User: How does a nanobody grip a site where hydrophobic strand residues lie among glycine-rich loops, a tryptophan and scattered acidic groups? The target is a STAS domain-containing protein from Cellulomonas.

Target: MTTTLLDHRAAGCPPAEPLDAGDWLTATLRPTGALGREDAVRLADVLGPLSASASLVIVDLGAARIASRRVAAVLDDAGARLEHRGGGLICVNVDPDDRTHLTDAGGHAVVVDAPPSAGPDDLDDQD

Starting nanobody: QVQLAESGGGLVQAGGSLRLSCAASGRGYRILRLGWFRQAPGKERDFVAGIFVPNGGTYYADSVKGRFTITRDNYKNTLYLQMDSLKPEDTAVYYCKGIGLNLRNTEVYNVWGQGTLVTVSS

Predicted structure:
């Protein structure tokens, strides 16, 4: 597994409480390749500290495939921990065949697609 | 780009109530989080309350739990902060903050409103 961490703020070891002041900490992960069981261990090692420090994690799966249910479970566990502290984890650019892995794991790794034409959560059509 | 506009601030006596509004507008972004921060004179901005938009989950700072309630109007894309049992220490400029995601390039956009003053007199 190869991944790129984009940190809009440092993803160090902040406290477990929701972040105060200024910018909510947001981290973006961009893993690559077919993510198997060994990649689940590496993802857990990255996501553990992030779920304790960031309030929002974005996982861009545009260059990746979910090849193990353990990967989906790791993402779901991190999402659940973030939601418990007032944040969340989203997955973007998810291959259509991989989406059921994420919903089957528990739905806490929330898939966000390109917005449809109208919706209250979507600003594309708010004009 | 996304814009946030707050309203509803004012002067109120301790024990009173106010409701703040934050209207979000703009194109090209999916709003992922909306929330309220406040800044008292000479102090840093502190988190007050927020919502994770995809699942509607809410979270509150300990200092406001039980007194403040955050809600969102799905059709107007407007976030509300109902503030009850106000105390003089709640006096601050209240700012709305949003986190948006550009789905074309996964770019994260942070936006602040201009703020609305809340003064709680004893």
């Amino acid at each position: 597994m190869t991944t790129t961490l984009l940190d809009h703020r440092a993803a160090g070891c902040p406290p477990a409480e929701p972040l105060d002041a200024g910018d909510w900490l947001t981290a973006t992960l961009r893993p690559t390749g077919a993510l198997g069981r060994e990649d689940a261990v590496r993802l857990a090692d990255v996501l553990g500290p992030l779920s304790a420090s960031a309030s929002l994690v974005i996982v861009d799966l545009g260059a990746a495939r979910i090849a193990s249910r353990r990967v989906a479970a790791v993402l779901d566990d991190a999402g659940a921990r973030l939601e418990h502290r007032g944040g969340g984890l989203i997955c973007v650019n998810v291959d259509p065949d991989d989406r059921t892995h994420l919903t089957d794991a528990g739905g806490h790794a929330v898939v966000v697609d390109a917005p449809p034409s109208a919706g209250p959560d979507d600003l594309d059509d708010q004009d | 780009q996304v814009q946030l506009a707050e309203s509803g601030g004012g002067l109120v006596q301790a024990g009173g109530s106010l409701r703040l509004s934050c209207a979000a507008s703009g194109r090209g972004y999916r709003i992922l989080r909306l929330g309220w921060f406040r800044q008292a004179p000479g102090k840093e901005r502190d988190f007050v309350a927020g919502i994770f938009v995809p699942n509607g989950g809410t979270y509150y700072a300990d200092s406001v739990k039980g007194r403040f309630t955050i809600t969102r109007d799905n059709y107007k894309n407007t976030l509300y902060l109902q503030m009850d049992s106000l105390k003089p220490e709640d006096t601050a400029v209240y700012y709305c903050k949003g986190i948006g995601l550009n789905l074309r390039n996964t770019e994260v956009y942070n936006v602040w409103g201009q703020g609305t003053l809340v003064t709680v007199s004893s």

Advisor: It has to cover nonpolar surface without crowding the loops or burying unpaired charges. Every structure and outcome here comes from computation, not from an assay. Numbering runs sequentially along each chain, not by an antibody scheme.

User: Binder Phe52, in CDR2, rests on target Leu56, Gly87, Gly88 and Ile90. How does Phe52→Trp compare with the start, our initial reference?

Advisor: Its predicted affinity falls short. Tryptophan keeps those contacts and adds target Glu83, but the binder shifts, suggesting that the larger ring fits awkwardly.

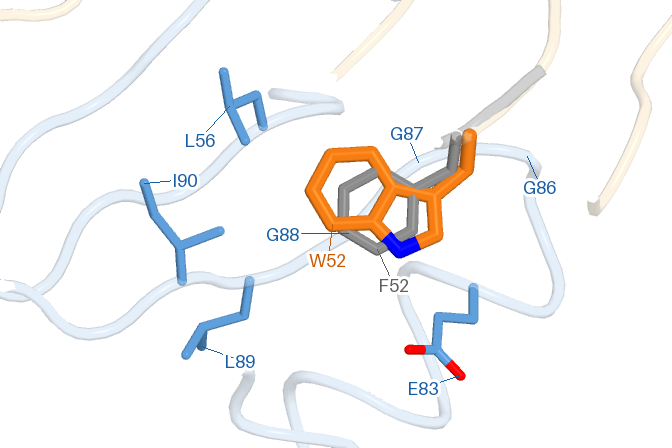
Phe52→Trp beside target Leu56, Glu83 and Ile90, with the old side chain gray, the new orange and target residues blue. Dashes in these pictures mark polar contacts in a single prediction; only those that persist from model to model count as bonds in the text.

User: CDR1's Gly26 grazes target Leu123 and Asp124. Gain, loss or no change from Gly26→Tyr with Phe52→Gly?

Advisor: A large predicted loss. Neither new residue holds a contact, and the binder moves. Removing the ring from the hydrophobic patch is a plausible cause, though neither edit is isolated.

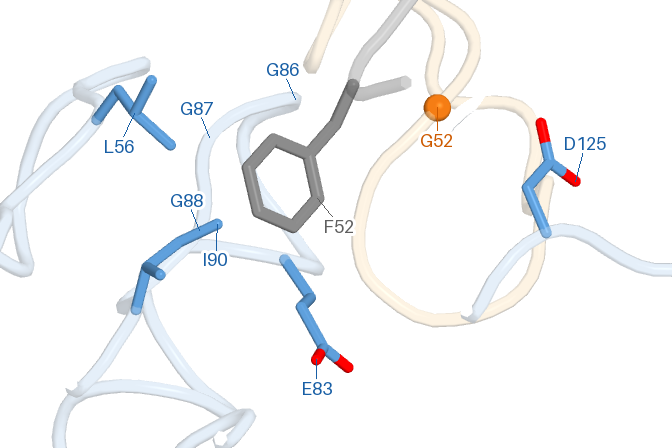
Phe52→Gly near target Leu56, Gly87, Gly88 and Ile90.

User: CDR3's Val108 sits against target Thr26. Is binding better with Val108→Ala?

Advisor: No, it is predicted to be about the same. Alanine only brushes target Thr26 and Ile58, so the valine's contact seems dispensable.

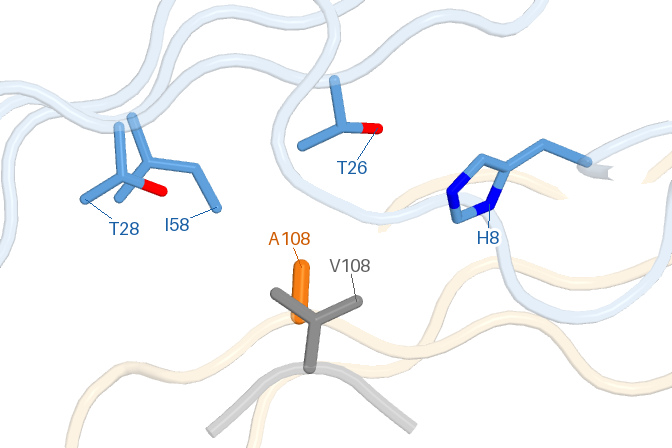
Val108→Ala near target Thr26 and Ile58.

User: Gly28 in CDR1 makes a backbone hydrogen bond to target Asp124, and Leu101 in CDR3 skims target Ile58, Ile90 and Val92. Is Gly28→Gln with Leu101→Ile an improvement or a regression?

Advisor: A predicted improvement, and this design becomes the reference. Gln28 has no stable contact, but Ile101 settles against target Ile58, and the shifted binder brings its Leu103 onto target Asp113. Isoleucine's branching may suit the strand better, although the credit belongs to the pair.

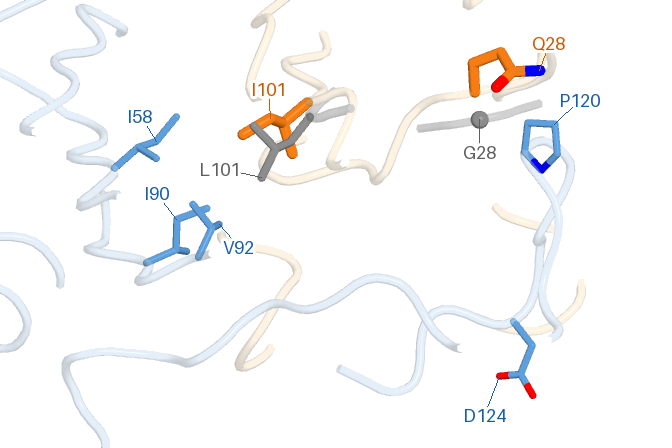
Gly28→Gln and Leu101→Ile with target Ile58, Ile90, Val92 and Asp124.

User: CDR1's Arg30 lies on target Val112. How does Arg30→Val compare with the reference?

Advisor: Their modelled affinities match closely. Valine meets target Pro115 instead, perhaps an even trade. Arginine stays.

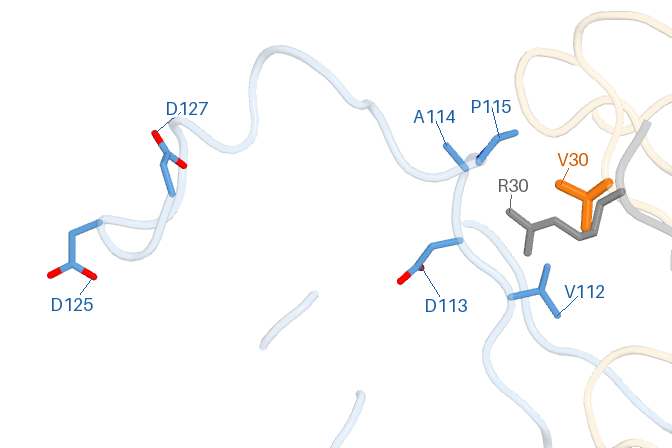
Arg30→Val near target Val112 and Pro115.

User: CDR2's Tyr59 covers target Arg85 and Gly86. Gain, loss or no change from Tyr59→Arg?

Advisor: A computed loss. Arginine keeps both contacts and hydrogen-bonds to the backbone of target His84, but the pose changes. Placing a positive charge beside Arg85 may cost more than that bond returns.

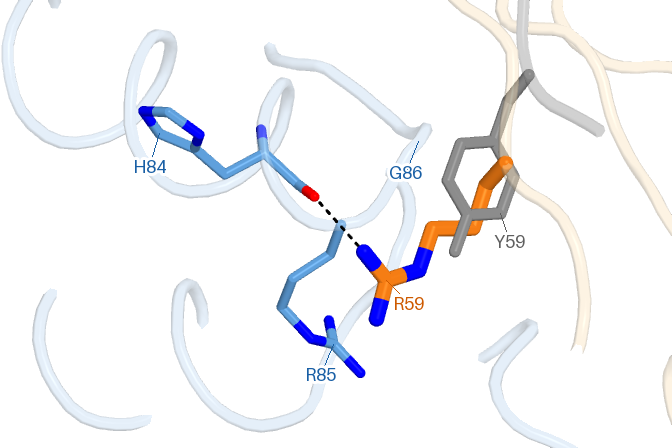
Tyr59→Arg beside target His84, Arg85 and Gly86.

User: Returning to binder Arg30, against target Val112, does Arg30→Lys improve binding?

Advisor: No, expected binding is about the same. Lysine preserves the charge and the Val112 contact, which may explain the tie.

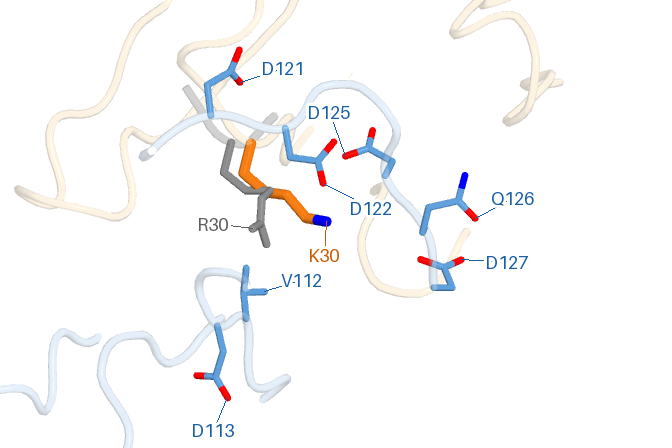
Arg30→Lys near target Val112 and Asp113.

User: CDR1's Arg33 leans on target Trp24 and hydrogen-bonds to target Ser55 and the Gly86 backbone. Is Arg33→Tyr an improvement or a regression?

Advisor: A predicted regression. Tyrosine touches target Trp24, Gly86 and Gly87 and keeps the backbone bond, but not the one to Ser55. The binder moves, possibly because a rigid ring is too bulky here.

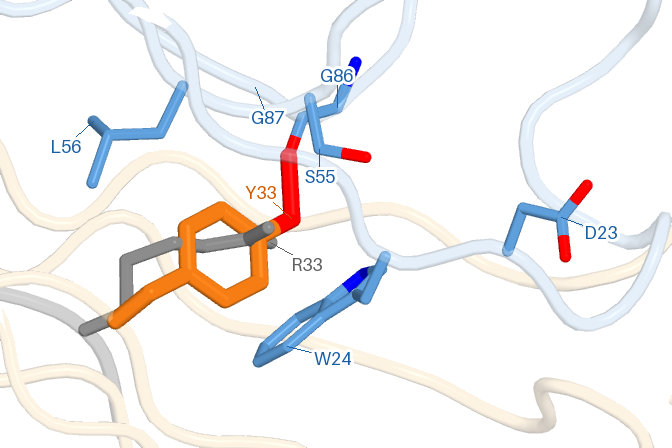
Arg33→Tyr among target Trp24, Ser55, Gly86 and Gly87.

User: Binder Gln28 has no lasting partner. How does Gln28→Tyr compare with the reference?

Advisor: It is a close match in predicted affinity. The ring merely grazes target Asp121, probably too little to matter.

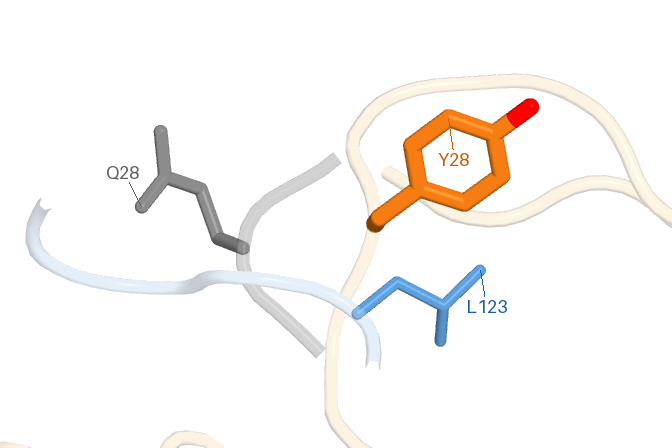
Gln28→Tyr near target Leu123, with the old binder overlaid on the new pose.

User: CDR1's Ile31 also lacks a stable contact in the reference. Gain, loss or no change from Ile31→Leu?

Advisor: No predicted change. The pose shifts, but leucine finds no partner either, so the target probably senses little difference.

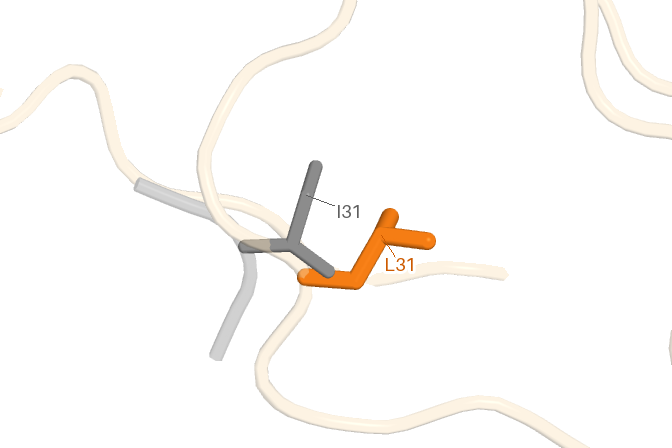
Ile31→Leu, with no target residue near enough to draw.

User: CDR3's Ile99 nestles against target Trp24 and Leu56. Is binding better with Ile99→Tyr?

Advisor: No, it is predicted to be far worse. Tyrosine adds a hydrogen bond to target Thr26, but binder Phe47 loses Trp24 and binder Tyr59 loses target Arg85. The ring may disrupt a close fit.

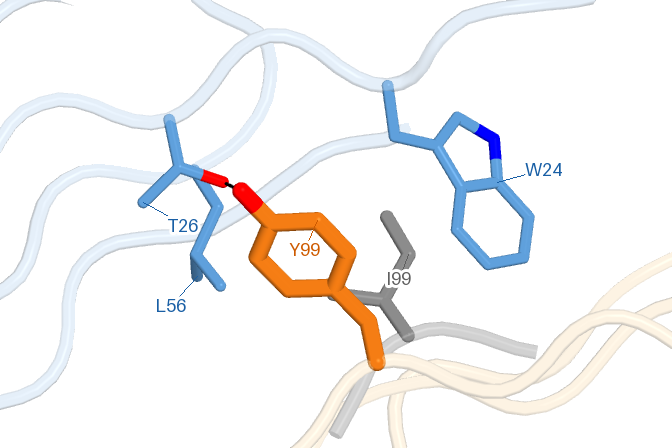
Ile99→Tyr beside target Trp24, Thr26 and Leu56.

User: CDR1's Gly35 just reaches target Trp24. Is Gly35→Tyr an improvement or a regression?

Advisor: A large computed regression. Tyrosine contacts Trp24, but the binder shifts and its framework residues Phe37 and Phe47 both lose that tryptophan. Glycine, lacking a side chain, probably leaves the space that Trp24 occupies.

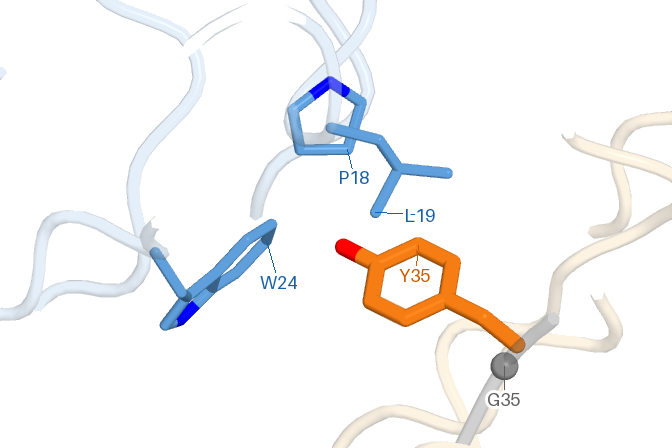
Gly35→Tyr near target Pro18, Leu19 and Trp24.

User: Binder Arg33 still engages target Trp24, Ser55 and Gly86. How does Arg33→Glu compare with the reference?

Advisor: It outperforms the reference in predicted affinity and replaces it. Glutamate keeps only the Trp24 contact, while the binder resettles with its Phe37 on target Asp23 and its Arg45 hydrogen-bonded to the backbone of target Gly22. A side chain smaller than arginine or tyrosine may allow this fit, outweighing the lost hydrogen bonds.

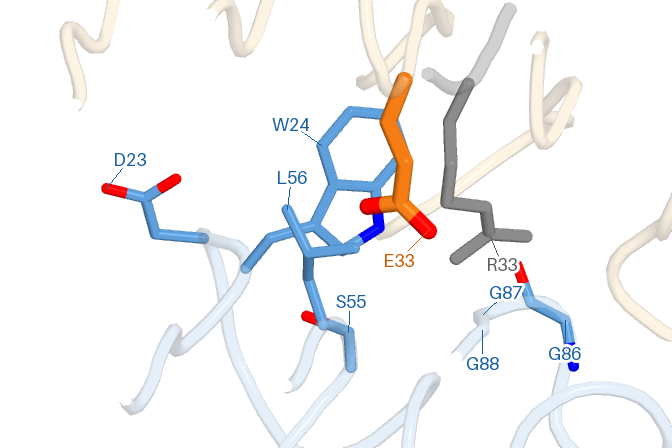
Arg33→Glu among target Asp23, Trp24, Ser55 and Gly86.

User: Binder Ile99 now touches target Trp24, Thr26 and Leu56. Gain, loss or no change from Ile99→Leu?

Advisor: A large predicted loss. Leucine misses Leu56, and binder Arg45 and Trp112 lose target Gly22 and Asp23, respectively. Leucine and isoleucine are isomers, so shape appears to matter here beyond size or hydrophobicity.

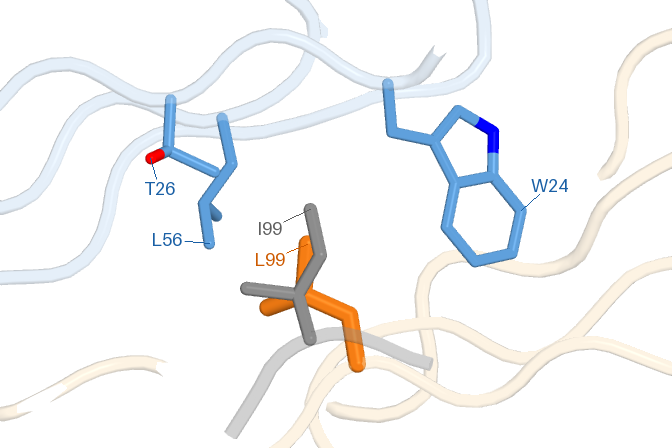
Ile99→Leu beside target Trp24, Thr26 and Leu56.

User: In CDR1, Tyr29 brushes target Gln126, while Arg30 contacts target Val112 and hydrogen-bonds to the Asp113 backbone. Does Tyr29→Asn with Arg30→Asn improve binding?

Advisor: No, modelled binding is worse. Asn29 has no steady partner, Asn30 scarcely reaches Val112 and Asp113, and binder Thr106 loses its hydrogen bond to the target's own Arg30. The asparagines may be too short, but neither can be blamed alone.

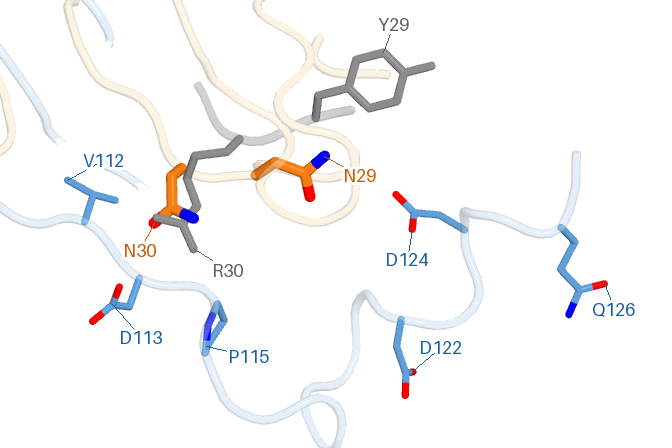
Tyr29→Asn and Arg30→Asn near target Val112, Asp113 and Gln126.

User: In the reference, CDR3's Thr106 retains that bond, and Ile99 meets target Trp24, Thr26 and Leu56. Is Ile99→Phe with Thr106→Ser an improvement or a regression?

Advisor: A large predicted regression. No reliable pose emerges, so contacts cannot explain it. A misfit at position 99 would agree with the earlier designs, though serine may contribute.

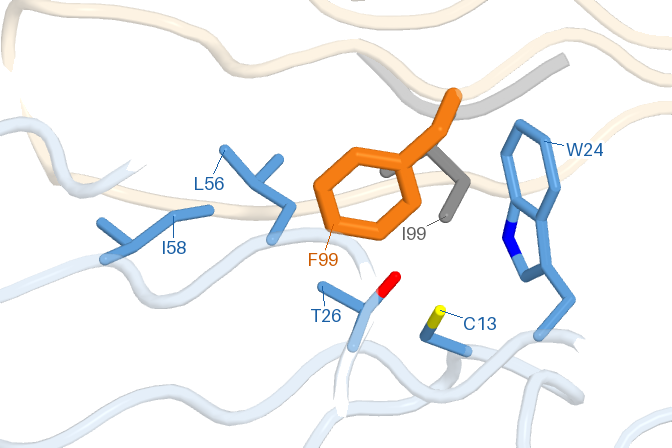
Ile99→Phe with target Trp24, Thr26 and Leu56.

User: Binder Glu33 rests on target Trp24. How does Glu33→Leu compare with the reference?

Advisor: It comes out ahead in predicted affinity and becomes the reference. Leucine keeps the Trp24 contact, and binder Phe52 gains target Val110. A nonpolar side chain of similar size probably suits the indole ring while avoiding the cost of stripping water from a charge.

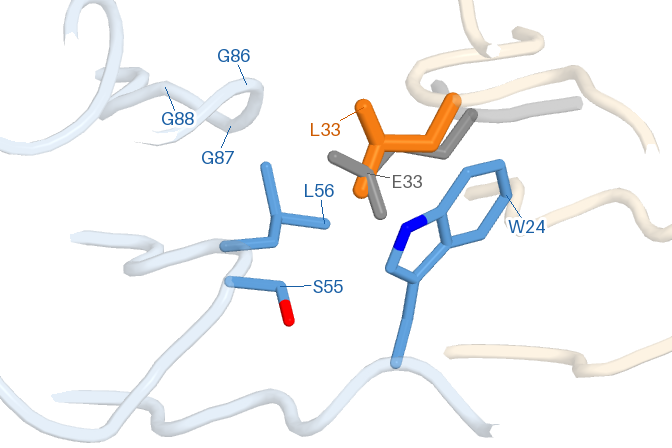
Glu33→Leu beside target Trp24, Ser55 and Leu56.

User: Binder Gln28 now skims target Leu123, and CDR2's Gly50 lightly touches target Trp24. Gain, loss or no change from Gln28→Leu with Gly50→Phe?

Advisor: A computed loss. Leu28 only grazes the target's tail. Phe50 lies against target Trp24, Gly86 and Gly87, but binder Phe47 loses Trp24 and binder Phe52 loses target Val110. The new ring may crowd its neighbors, though the edits are not separated.

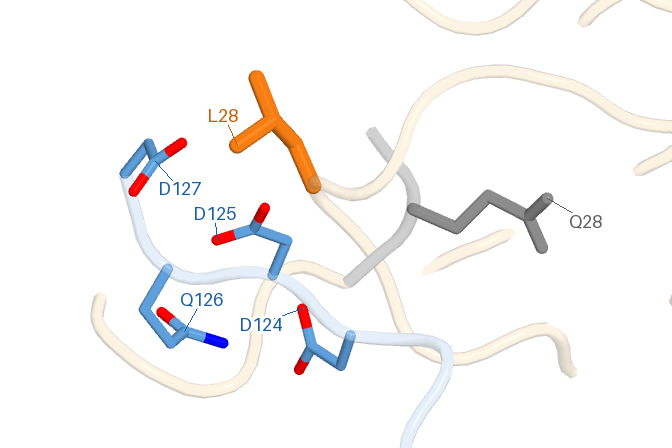
Gln28→Leu near target Asp124 and Asp125, with the old binder overlaid on the new pose.

User: Which design is best overall?

Advisor: The one carrying Gly28→Gln, Arg33→Leu and Leu101→Ile. It is predicted to bind far better than the start, with a confidently modelled interface.

Its sequence: QVQLAESGGGLVQAGGSLRLSCAASGRQYRILLLGWFRQAPGKERDFVAGIFVPNGGTYYADSVKGRFTITRDNYKNTLYLQMDSLKPEDTAVYYCKGIGINLRNTEVYNVWGQGTLVTVSS

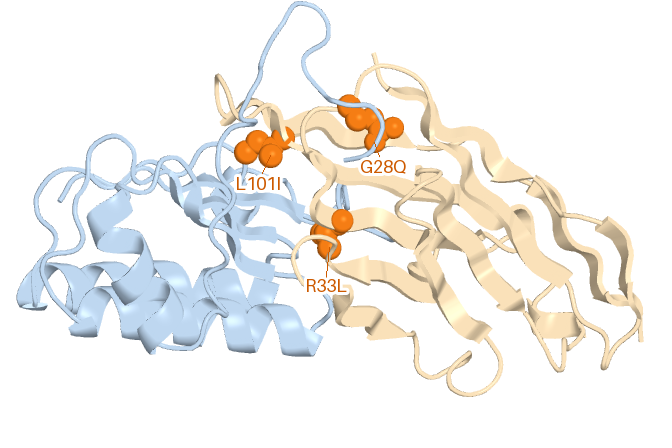
The final complex, with the target pale blue, the binder pale orange and side chains that differ from the start as orange spheres.

User: What does this target want from a binder?

Advisor: The predictions favor a fitted, largely nonpolar pocket around target Trp24, built from binder Leu33, Phe37, Phe47, Lys97 and Ile99. Position 33 does best with a medium-sized aliphatic side chain and 99 with isoleucine, while glycines at 35 and 50 appear to leave useful room.

Nearby, the favored design covers the target's strands with Leu32, Phe52 and Ile101, the last introduced together with Gln28, and keeps Tyr59 against target Arg85. Polar contacts complete the interface, including a salt bridge from binder Lys97 to target Asp23 and a hydrogen bond from binder Asn55 to target Glu83. Binder positions 28, 30, 31 and 108 tolerate the single edits tried, without gain.

The predictions argue against adding aromatic bulk around Trp24, enlarging Phe52, placing arginine at 59, or shortening 29 and 30 together. They do not reward an extra hydrogen bond that comes at the expense of the surrounding fit.